Researcher: The target is a DUF2188 domain-containing protein from Cupriavidus: MASKNIHVVPTYNGWAVQLEGGSGNEQRFTCQQHAIATGTEKAKRAKVELLIHGRDGQIHERNSFGQDTPDVQG

The starting antibody Fv, numbered sequentially along each chain, is: VH: EVQLVQSGAEVKKPGESLKISCQAFGYTFEKYFLEWIRQMPGQGLEWIGLIFLLLNIINYNENFKGQATLSADKSSSTAYLQWSSLKASDTAMYFCARAGSSRDLDTVFVYWGQGTMVTVSS VL: DVVMTQTPLSLPVTPGEPASISCTSGQSLLDSNGDNNLHWYLQKPGQSPKLLIYKASNRFSGVPDRFSGSGSGTDFTLKISRVEAEDVGVYFCSQVHGVHYTFGQGTKLEIK

In silico complex, binder last:
């Protein structure tokens, strides 16, 4: 199973943590700090990047966890 | 430089549909929210919604769900606002807008289209 | 929805005199970073709104220093130290929670 990056993105009246390309299973929060905390935990466990979007939609922060060497199973 | 250029004014009758456009220049269109705001004559500003192509996100103000439809075409860097059945009370100036690029300006609309006046009357 | 209330709604001013506009929000606009996410726009006649003040007190580029913003939490003020003819227009406060923007009703500043 390919690991996908985690996004923290503004939503209606809050923020969401969602997988890149994985709509429909987002976790929603009323506070950005809680979304970032949850997203960070998920990204650490999956050894992917956490991409934090601002109100403008742009990626404002990109945090890598375990990206120093490729995660290749082979 | 960032510019938002909107389609021209429209005169409509009640019950007709509307589709207005906002073409973006000077930035990577799919990487920013593109948002719509309306202003009825002599009234304040109402946020309608946003579209974000990078993650295929569309968000609407609850007051306009079922009336407004947002779409966009990445290849032409153009956003669209549609209204399926216009009422006289939908007479307004419709703006597209984008936030600023820096973190300090990401919660404010720095870039605005020139506005599209839509008049709904018999 | 976060309700934004502006007072006054109509503000006639003699040129050269100060002006003050109040904006009150239904809930605190102070975020976890210590920023007050209250913003002010001016819409001059026949124009799109333009940003004046962001995050309560920061002047946007090109905005004259006669404009100042203050306040925290739920109560905010825009001040013009000396009104000029070019300041005529409608002033709006705004906030965003998540993606949902709400605006004050506007304050129409005019020369008397």
């Amino acid at each position: 199973m390919a690991s996908k990056n985690i996004h923290v993105v503004p939503t209606y009246n809050g923020w969401a943590v969602q997988l890149e390309g994985g709509s429909g299973n987002e976790q929603r929060f009323t506070c950005q700090q809680h979304a970032i905390a949850t997203g960070t935990e998920k990204a650490k466990r999956a050894k992917v990047e956490l991409l934090i979007h601002g109100r403008d939609g742009q990626i404002h922060e990109r945090n890598s966890f375990g990206q120093d060497t490729p995660d290749v199973q082979g | 430089e960032v510019q938002l250029v909107q389609s021209g004014a429209e005169v409509k009758k009640p019950g007709e549909s509307l589709k207005i456009s906002c073409q973006a220049f000077g930035y990577t269109f799919e990487k920013y929210f593109l948002e719509w705001i309306r202003q009825m004559p002599g009234q304040g500003l109402e946020w309608i919604g946003l579209i974000f192509l990078l993650l295929n996100i569309i968000n609407y103000n609850e007051n306009f769900k079922g009336q407004a439809t947002l779409s966009a075409d990445k290849s032409s860097s153009t956003a669209y606002l549609q209204w399926s059945s216009l009422k006289a009370s939908d007479t307004a100036m419709y703006f597209c807008a984008r936030a600023g690029s820096s973190r300090d300006l990401d919660t404010v609309f720095v870039y605005w289209g020139q506005g599209t006046m839509v008049t709904v009357s018999s | 929805d976060v309700v934004m209330t502006q007072t006054p709604l109509s503000l006639p001013v003699t040129p050269g005199e100060p002006a003050s506009i109040s904006c009150t929000s239904g809930q605190s606009l102070l975020d976890s970073n210590g920023d007050n996410n209250l913003h002010w726009y001016l819409q001059k006649p026949g124009q799109s709104p333009k940003l004046l003040i962001y995050k309560a007190s920061n002047r946007f580029s090109g905005v004259p220093d006669r404009f100042s913003g203050s306040g925290s939490g739920t109560d905010f003020t825009l001040k013009i130290s000396r009104v000029e003819a070019e300041d005529v227009g409608v002033y709006f406060c705004s906030q965003v929670h998540g993606v949902h923007y709400t605006f004050g009703q506007g304050t129409k500043l005019e020369i008397k």

Modeller: Every structure and outcome here is predicted, and none is measured.

Researcher: The antibody's heavy and light chain residues carry H: and L:, and target residues have no prefix. H:Ala99 rests against Asp56, L:His97 hydrogen-bonds to the Asn13 backbone, and L:Tyr101 lies against Arg55. Does H:Ala99→Thr + L:His97→Ile + L:Tyr101→Val weaken the interaction?

Modeller: Yes, the predicted interaction weakens greatly. No reliable bound structure emerges to show which replacement is responsible. The starting design remains the parent, the best design so far, on which each variant is built.

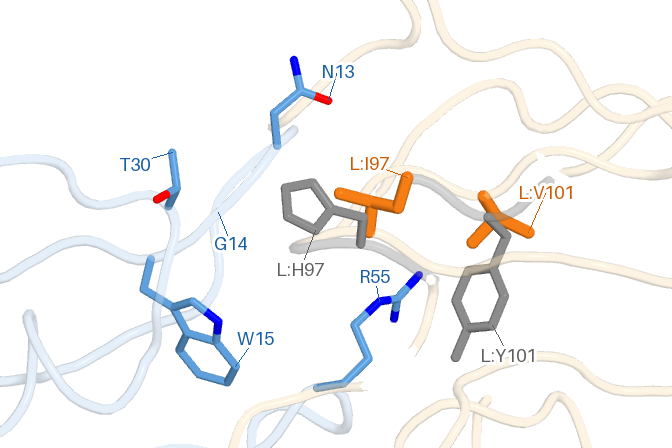
L:His97→Ile + L:Tyr101→Val near Asn13, Thr30 and Arg55, with old side chains gray, new ones orange and target residues blue. Each close-up shows one of several predicted models, with close polar atoms joined by dashes; only those that persist from model to model count as bonds in the text.

Researcher: H:Leu54 grazes His53, and H:Thr107 in CDR-H3 contacts Arg55. Is binding gained or reduced with H:Leu54→Phe + H:Thr107→Phe?

Modeller: Reduced, and sharply, in the prediction. The antibody's placement is uncertain, so crowding by the new rings, perhaps beside Arg55, is only a guess.

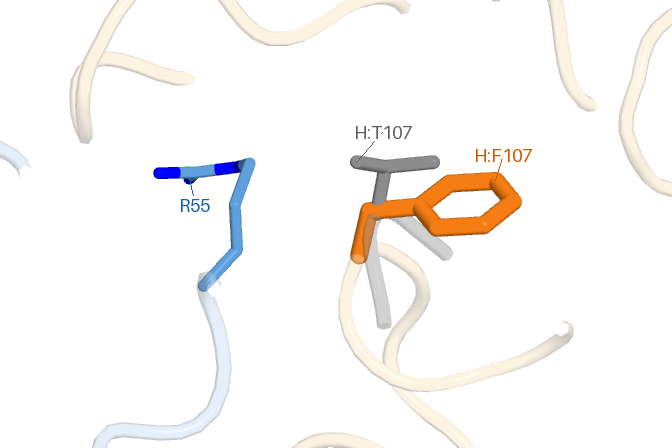
H:Thr107→Phe beside Arg55.

Researcher: In CDR-H3, H:Ala99 contacts Asp56 and H:Gly100 just brushes it. Is binding better after H:Ala99→His + H:Gly100→Leu, or not?

Modeller: It's predicted to be worse. The histidine reaches Arg55 as well as Asp56, while the leucine still only brushes Asp56. The backbone hydrogen bonds from H:Ser101 to Gln58 and H:Asp106 to Asp56 disappear, suggesting that the added bulk displaces the loop.

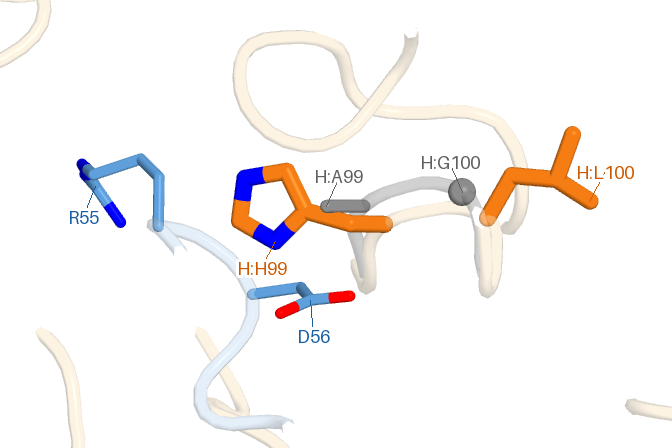
H:Ala99→His + H:Gly100→Leu with Arg55 and Asp56.

Researcher: L:Gly98 in CDR-L3 bonds to Arg55 through its backbone, and H:Ala99 sits against Asp56. What's the effect of H:Ala99→Thr + L:Gly98→Ser on binding?

Modeller: Negative, and strongly so in the model, which finds no convincing complex. Both variants containing H:Thr99 fare badly, so a branched side chain may fit poorly there, but neither isolates it.

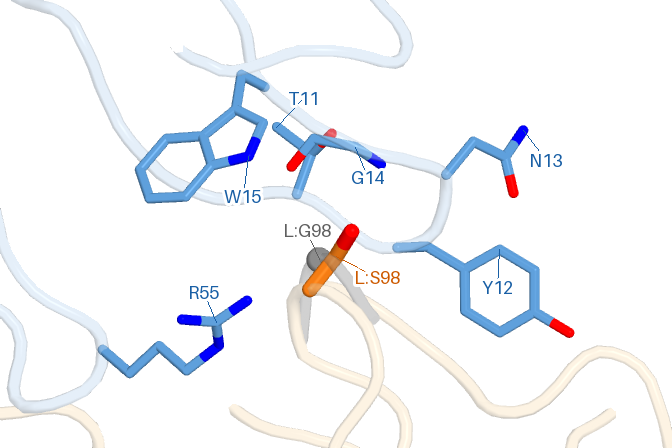
L:Gly98→Ser near Tyr12, Asn13 and Arg55.

Researcher: H:Arg103 lies against His60, bonds to its backbone and forms a salt bridge with Glu61, while L:Tyr101 flanks Arg55. If the binder carried H:Arg103→Asn + L:Tyr101→Phe, would binding get stronger?

Modeller: No, it would be expected to weaken greatly. Asparagine lacks arginine's reach and charge, and phenylalanine lacks tyrosine's hydroxyl. Without a dependable structure, either loss could be the cause.

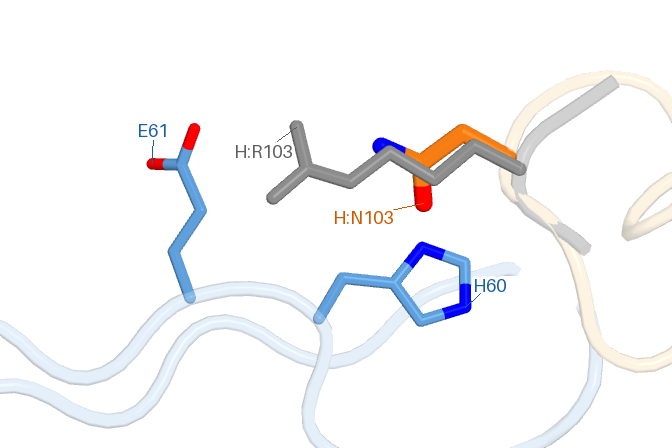
H:Arg103→Asn overlaid on the parent's pose, with His60 and Glu61.

Researcher: H:Tyr32 touches Asp56 and hydrogen-bonds to Gln58, H:Leu55 meets His7, and L:Tyr101 meets Arg55. Does H:Tyr32→Arg + H:Leu55→Trp + L:Tyr101→Thr weaken the interaction?

Modeller: Yes, computed binding falls steeply, and the docking becomes uncertain. Removing two aromatic contacts while adding a bulky ring elsewhere may spoil the fit in several places.

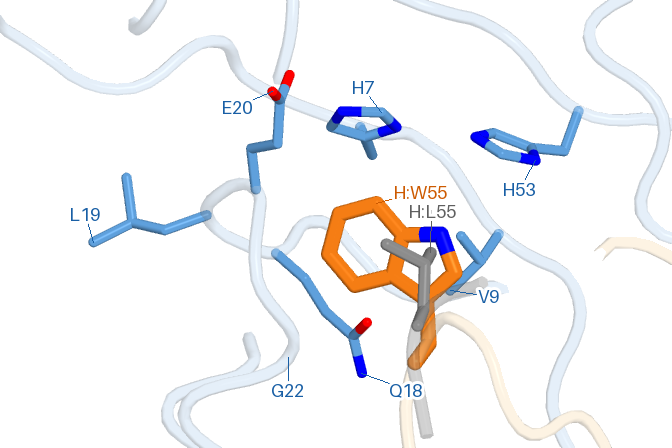
H:Leu55→Trp near His7, Val9, Gln18 and His53.

Researcher: In CDR-H1, H:Tyr32 contacts Asp56 and Gln58. H:Phe33 nestles among Pro10, Arg55, Asp56 and Gly57, sharing a backbone hydrogen bond with Asp56. Is binding gained or reduced with H:Tyr32→Leu + H:Phe33→Leu?

Modeller: Much reduced, according to the model, with no trustworthy arrangement to inspect. Leucine may fail to fill the space of the H:Phe33 ring, although this pair cannot separate the two effects.

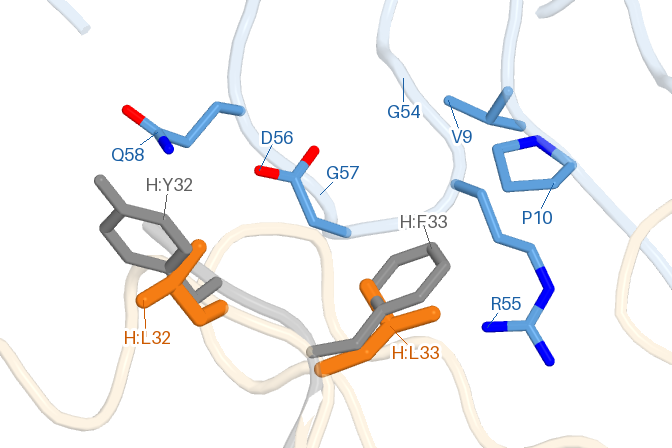
H:Tyr32→Leu + H:Phe33→Leu with Pro10 and the Gly54 to Gln58 loop.

Researcher: H:Gly100 skims Asp56, and L:Ser32 in CDR-L1 hydrogen-bonds to Gln33 on a target helix. Is binding better after H:Gly100→Thr + L:Ser32→Lys, or not?

Modeller: It's worse, as modelled. The threonine only skims Asp56, and the lysine finds no lasting partner. H:Asn59 loses its bond to Tyr12, and the H:Ser101 and H:Asp106 backbone bonds vanish again, hinting that a side chain replacing H:Gly100 disturbs CDR-H3.

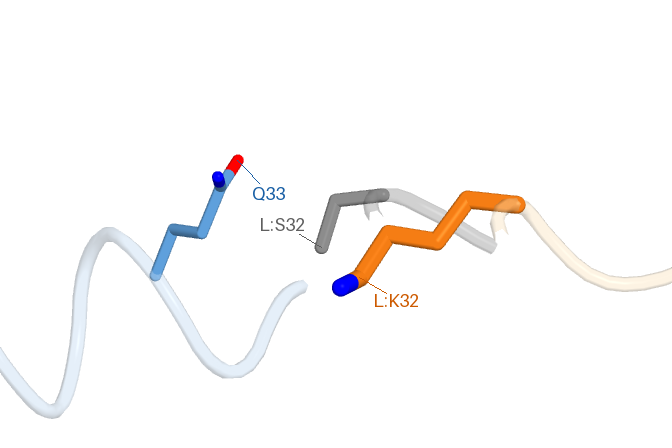
L:Ser32→Lys with Gln33.

Researcher: H:Phe33 spans Pro10 and the Arg55 loop, the H:Ser101 backbone bonds to Gln58, and L:His97 bonds to Asn13. What's the effect of H:Phe33→Ile + H:Ser101→Arg + L:His97→Val?

Modeller: Strongly negative, in the prediction. No clear binding mode remains. That fits a need for the H:Phe33 ring, but the other replacements could also contribute.

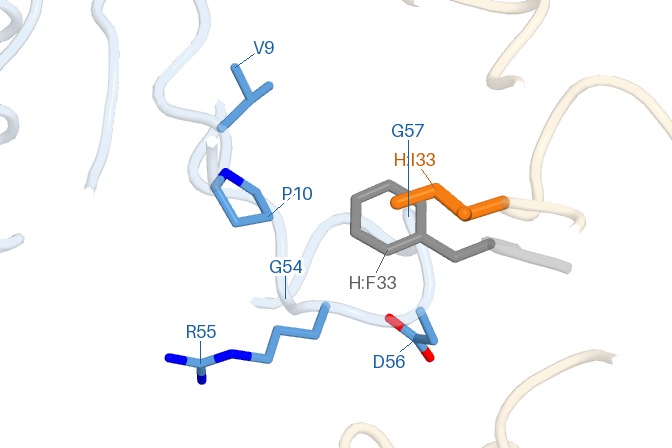
H:Phe33→Ile near Pro10, Arg55, Asp56 and Gly57.

Researcher: H:Tyr32 touches Asp56 and bonds to Gln58, while L:His100 leans on Tyr12 and bonds to it. If the binder carried H:Tyr32→Leu + L:His100→Leu, would binding get stronger?

Modeller: Yes, predicted binding strengthens, and this becomes the parent. H:Leu32 keeps contact with Gln58 and L:Leu100 with Tyr12, both without hydrogen bonds, and H:Trp47 loses touch with Tyr12. These contacts don't explain the gain, though leucine may be cheaper to bury than a polar group. Since H:Leu32 is tolerated here, H:Phe33→Leu looks the likelier problem in the earlier leucine pair.

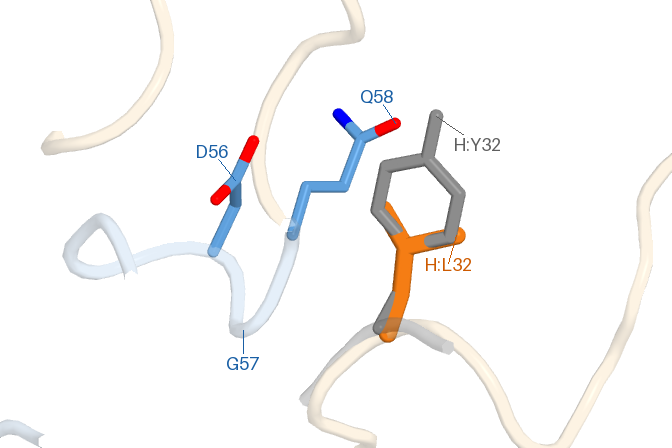
H:Tyr32→Leu with Asp56, Gly57 and Gln58.

Researcher: H:Phe52 covers His53 and Gly57, and H:Gly100 grazes Asp56. H:Asp106 bonds to His60 and, backbone to backbone, to the like-charged Asp56. Does H:Phe52→Ile + H:Gly100→Asp + H:Asp106→Gly weaken the interaction?

Modeller: Yes, severely, in a prediction that yields no settled complex. One acid leaves the vicinity of Asp56 but another arrives, and losing a ring while loosening CDR-H3 may add to the cost.

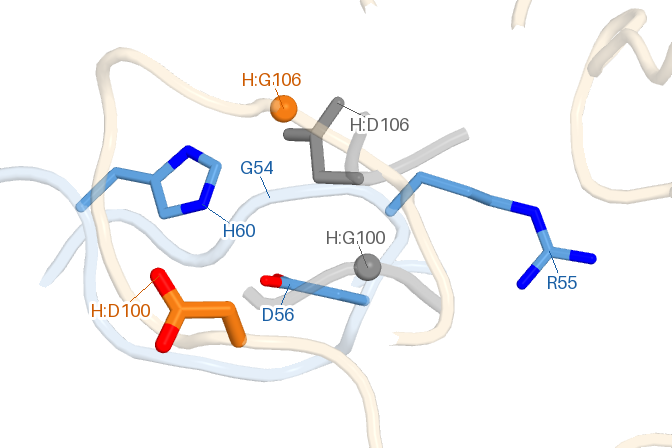
H:Gly100→Asp + H:Asp106→Gly near Arg55, Asp56 and His60.

Researcher: In this parent, H:Glu35 forms a salt bridge with Arg55, which L:Tyr101 also touches. Is binding gained or reduced with H:Glu35→Trp + L:Tyr101→Asp?

Modeller: Greatly reduced, as computed. The tryptophan contacts Thr11 and Tyr12 and bonds to the Arg55 backbone, while the aspartate merely grazes Tyr12 and Asn13. Arg55 loses its salt bridge and its contacts with both L:Tyr101 and H:Phe33, which probably outweighs the packing gained elsewhere.

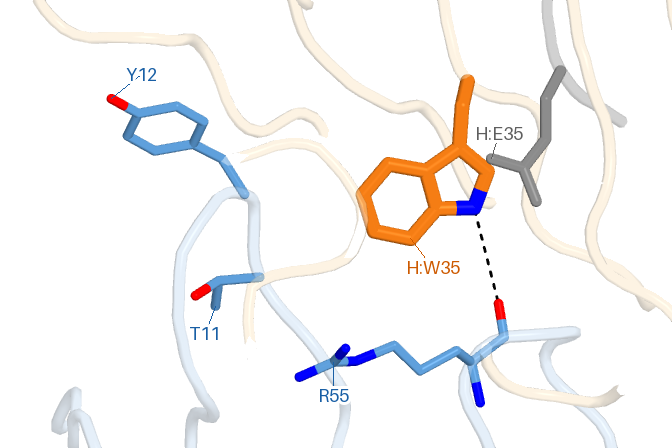
H:Glu35→Trp with Thr11, Tyr12 and Arg55.

Researcher: H:Lys31 hardly reaches Gly57 and Gln58, H:Leu32 contacts Gln58, and L:Leu100 contacts Tyr12. Is binding better after H:Lys31→Asp + H:Leu32→Tyr + L:Leu100→His, or not?

Modeller: Predicted binding is worse. The restored tyrosine and histidine regain their hydrogen bonds, and H:Asp31 adds a backbone bond to Gln58. However, H:Ser101 loses its bond to Gln58, and H:Asp106 trades its Asp56 bond for one to Arg55. New hydrogen bonds need not help, and the result supports the leucine pair, although H:Asp31 clouds the comparison.

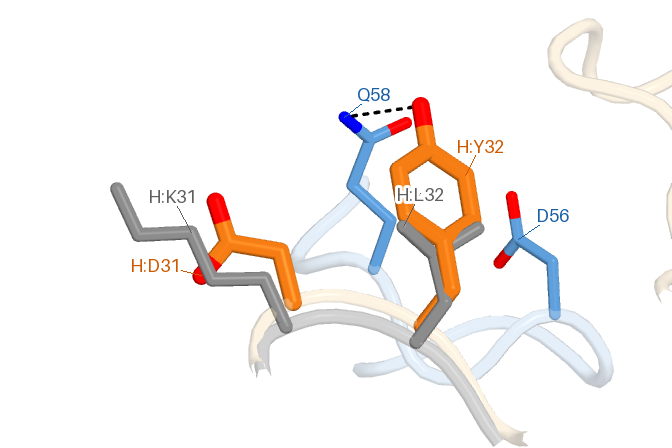
H:Lys31→Asp + H:Leu32→Tyr beside Asp56 and Gln58.

Researcher: L:Asn33 has no persistent target contact. L:Val99 lies along Pro10, Thr11 and Tyr12, with backbone bonds to Thr11 and Arg55. What's the effect of L:Asn33→Lys + L:Val99→Thr?

Modeller: Positive, in the model, so both carry forward. The threonine keeps those backbone bonds and adds hydrogen bonds to the Thr11 and Tyr12 backbone, while H:Trp47 regains Tyr12. Threonine resembles valine in shape but offers the strand a hydroxyl, a plausible source of the gain. L:Lys33 makes no stable contact, though an indirect contribution remains possible.

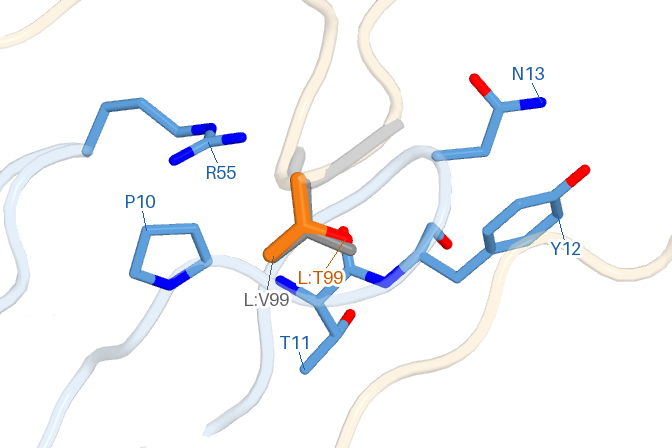
L:Val99→Thr with Pro10, Thr11, Tyr12 and Arg55.

Researcher: H:Leu32 touches Gln58, the H:Ser101 backbone bonds to it, and L:Ser32 now lacks a consistent partner. If the binder carried H:Leu32→Phe + H:Ser101→Gly + L:Ser32→Asp, would binding get stronger?

Modeller: Yes, it is expected to strengthen, making this the new parent. The phenylalanine reaches both Asp56 and Gln58, the glycine preserves the backbone bond, and the aspartate meets Gln33 and bonds to its backbone. H:Asp106 also gains a bond to the Arg55 backbone. Broader packing and a hold on the helix may both help, but the credit cannot be divided.

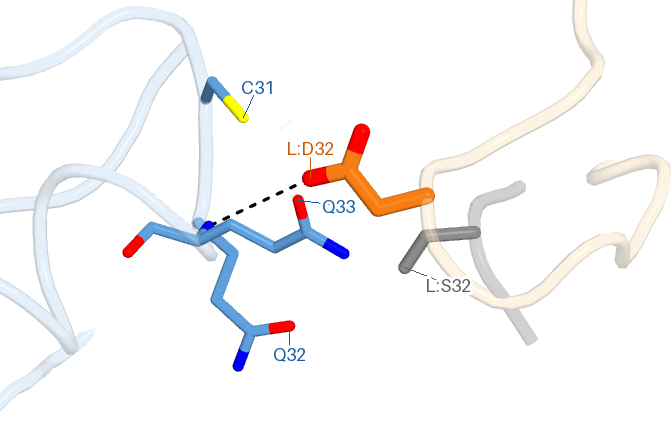
L:Ser32→Asp near Cys31, Gln32 and Gln33.

Researcher: H:Phe32 and H:Phe33 together cover Pro10 and Arg55 through Gln58, while L:Leu100 touches Tyr12 and Asn13. Does H:Phe32→Lys + H:Phe33→Glu + L:Leu100→Val weaken the interaction?

Modeller: Yes, modelled binding is far weaker, with no credible placement. Charged side chains probably substitute poorly for the rings, especially a glutamate so near Asp56.

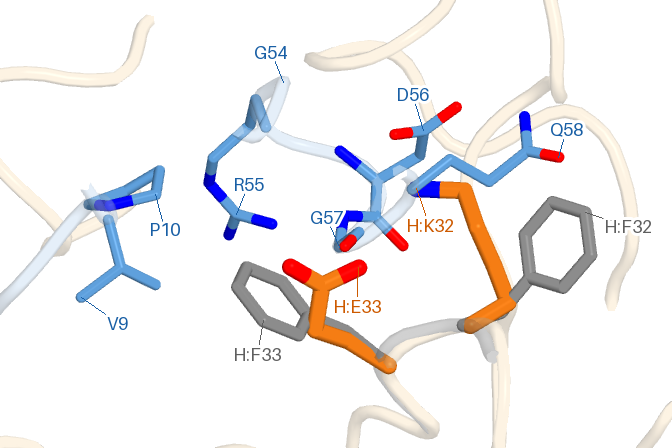
H:Phe32→Lys + H:Phe33→Glu overlaid on the parent's pose, with Pro10, Arg55, Asp56 and Gln58.

Researcher: H:Glu35 pairs with Arg55, H:Leu55 contacts His7 and His53, and H:Asn59 touches Tyr12 and bonds to its backbone. Is binding gained or reduced with H:Glu35→Arg + H:Leu55→Phe + H:Asn59→His?

Modeller: Reduced, by a wide predicted margin. The arginine bonds to the Arg55 backbone, the phenylalanine meets His7, Val9 and Gln18, and the histidine touches Tyr12 without bonding. H:Phe52 loses His53, H:Ile57 loses Val9 and H:Trp47 loses Tyr12. Both variants replacing H:Glu35 forfeit the salt bridge, a likely shared cause, though neither isolates it.

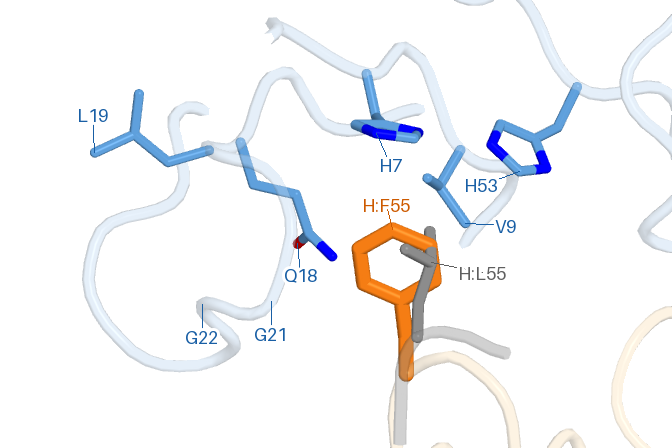
H:Leu55→Phe among His7, Val9, Gln18 and His53.

Researcher: Which design is best overall?

Modeller: The one carrying H:Tyr32→Phe + H:Ser101→Gly + L:Ser32→Asp + L:Asn33→Lys + L:Val99→Thr + L:His100→Leu. It is predicted to bind far better than the start, with a confidently modelled interface: VH: EVQLVQSGAEVKKPGESLKISCQAFGYTFEKFFLEWIRQMPGQGLEWIGLIFLLLNIINYNENFKGQATLSADKSSSTAYLQWSSLKASDTAMYFCARAGGSRDLDTVFVYWGQGTMVTVSS VL: DVVMTQTPLSLPVTPGEPASISCTSGQSLLDDKGDNNLHWYLQKPGQSPKLLIYKASNRFSGVPDRFSGSGSGTDFTLKISRVEAEDVGVYFCSQVHGTLYTFGQGTKLEIK

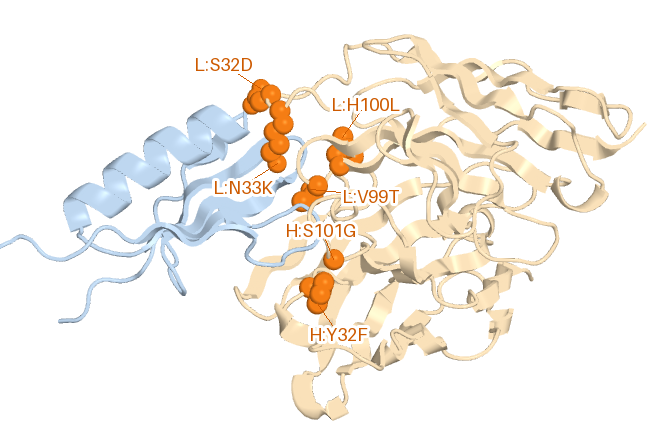
The whole final complex, with the target pale blue, the binder pale orange and side chains that differ from the start as orange spheres.

Researcher: What does this target want from a binder?

Modeller: The predictions favor a close fit around the Arg55 to Gln58 loop. Arg55 is best served by an acid, H:Glu35, and aromatic neighbors, H:Phe33 and L:Tyr101. H:Phe32 adds a nonpolar surface for Asp56 and Gln58. Small residues at H:Ala99, H:Gly100 and H:Gly101 appear to let CDR-H3 keep its backbone bonds, including that of H:Asp106, while H:Arg103 reaches His60.

Along the Pro10 to Tyr12 strand, they favor a compact hydroxyl-bearing residue, L:Thr99, beside the nonpolar L:Leu100, with H:Asn59 bonding to the target backbone. The hydrophobic H:Phe52 and H:Leu55 cover His53, and a short acid, L:Asp32, engages Gln33.

They disfavor removing the acid or rings around Arg55, enlarging H:Ala99 or H:Gly100, and putting charges in place of the CDR-H1 rings. Every variant combines replacements, so each single-position preference remains an inference.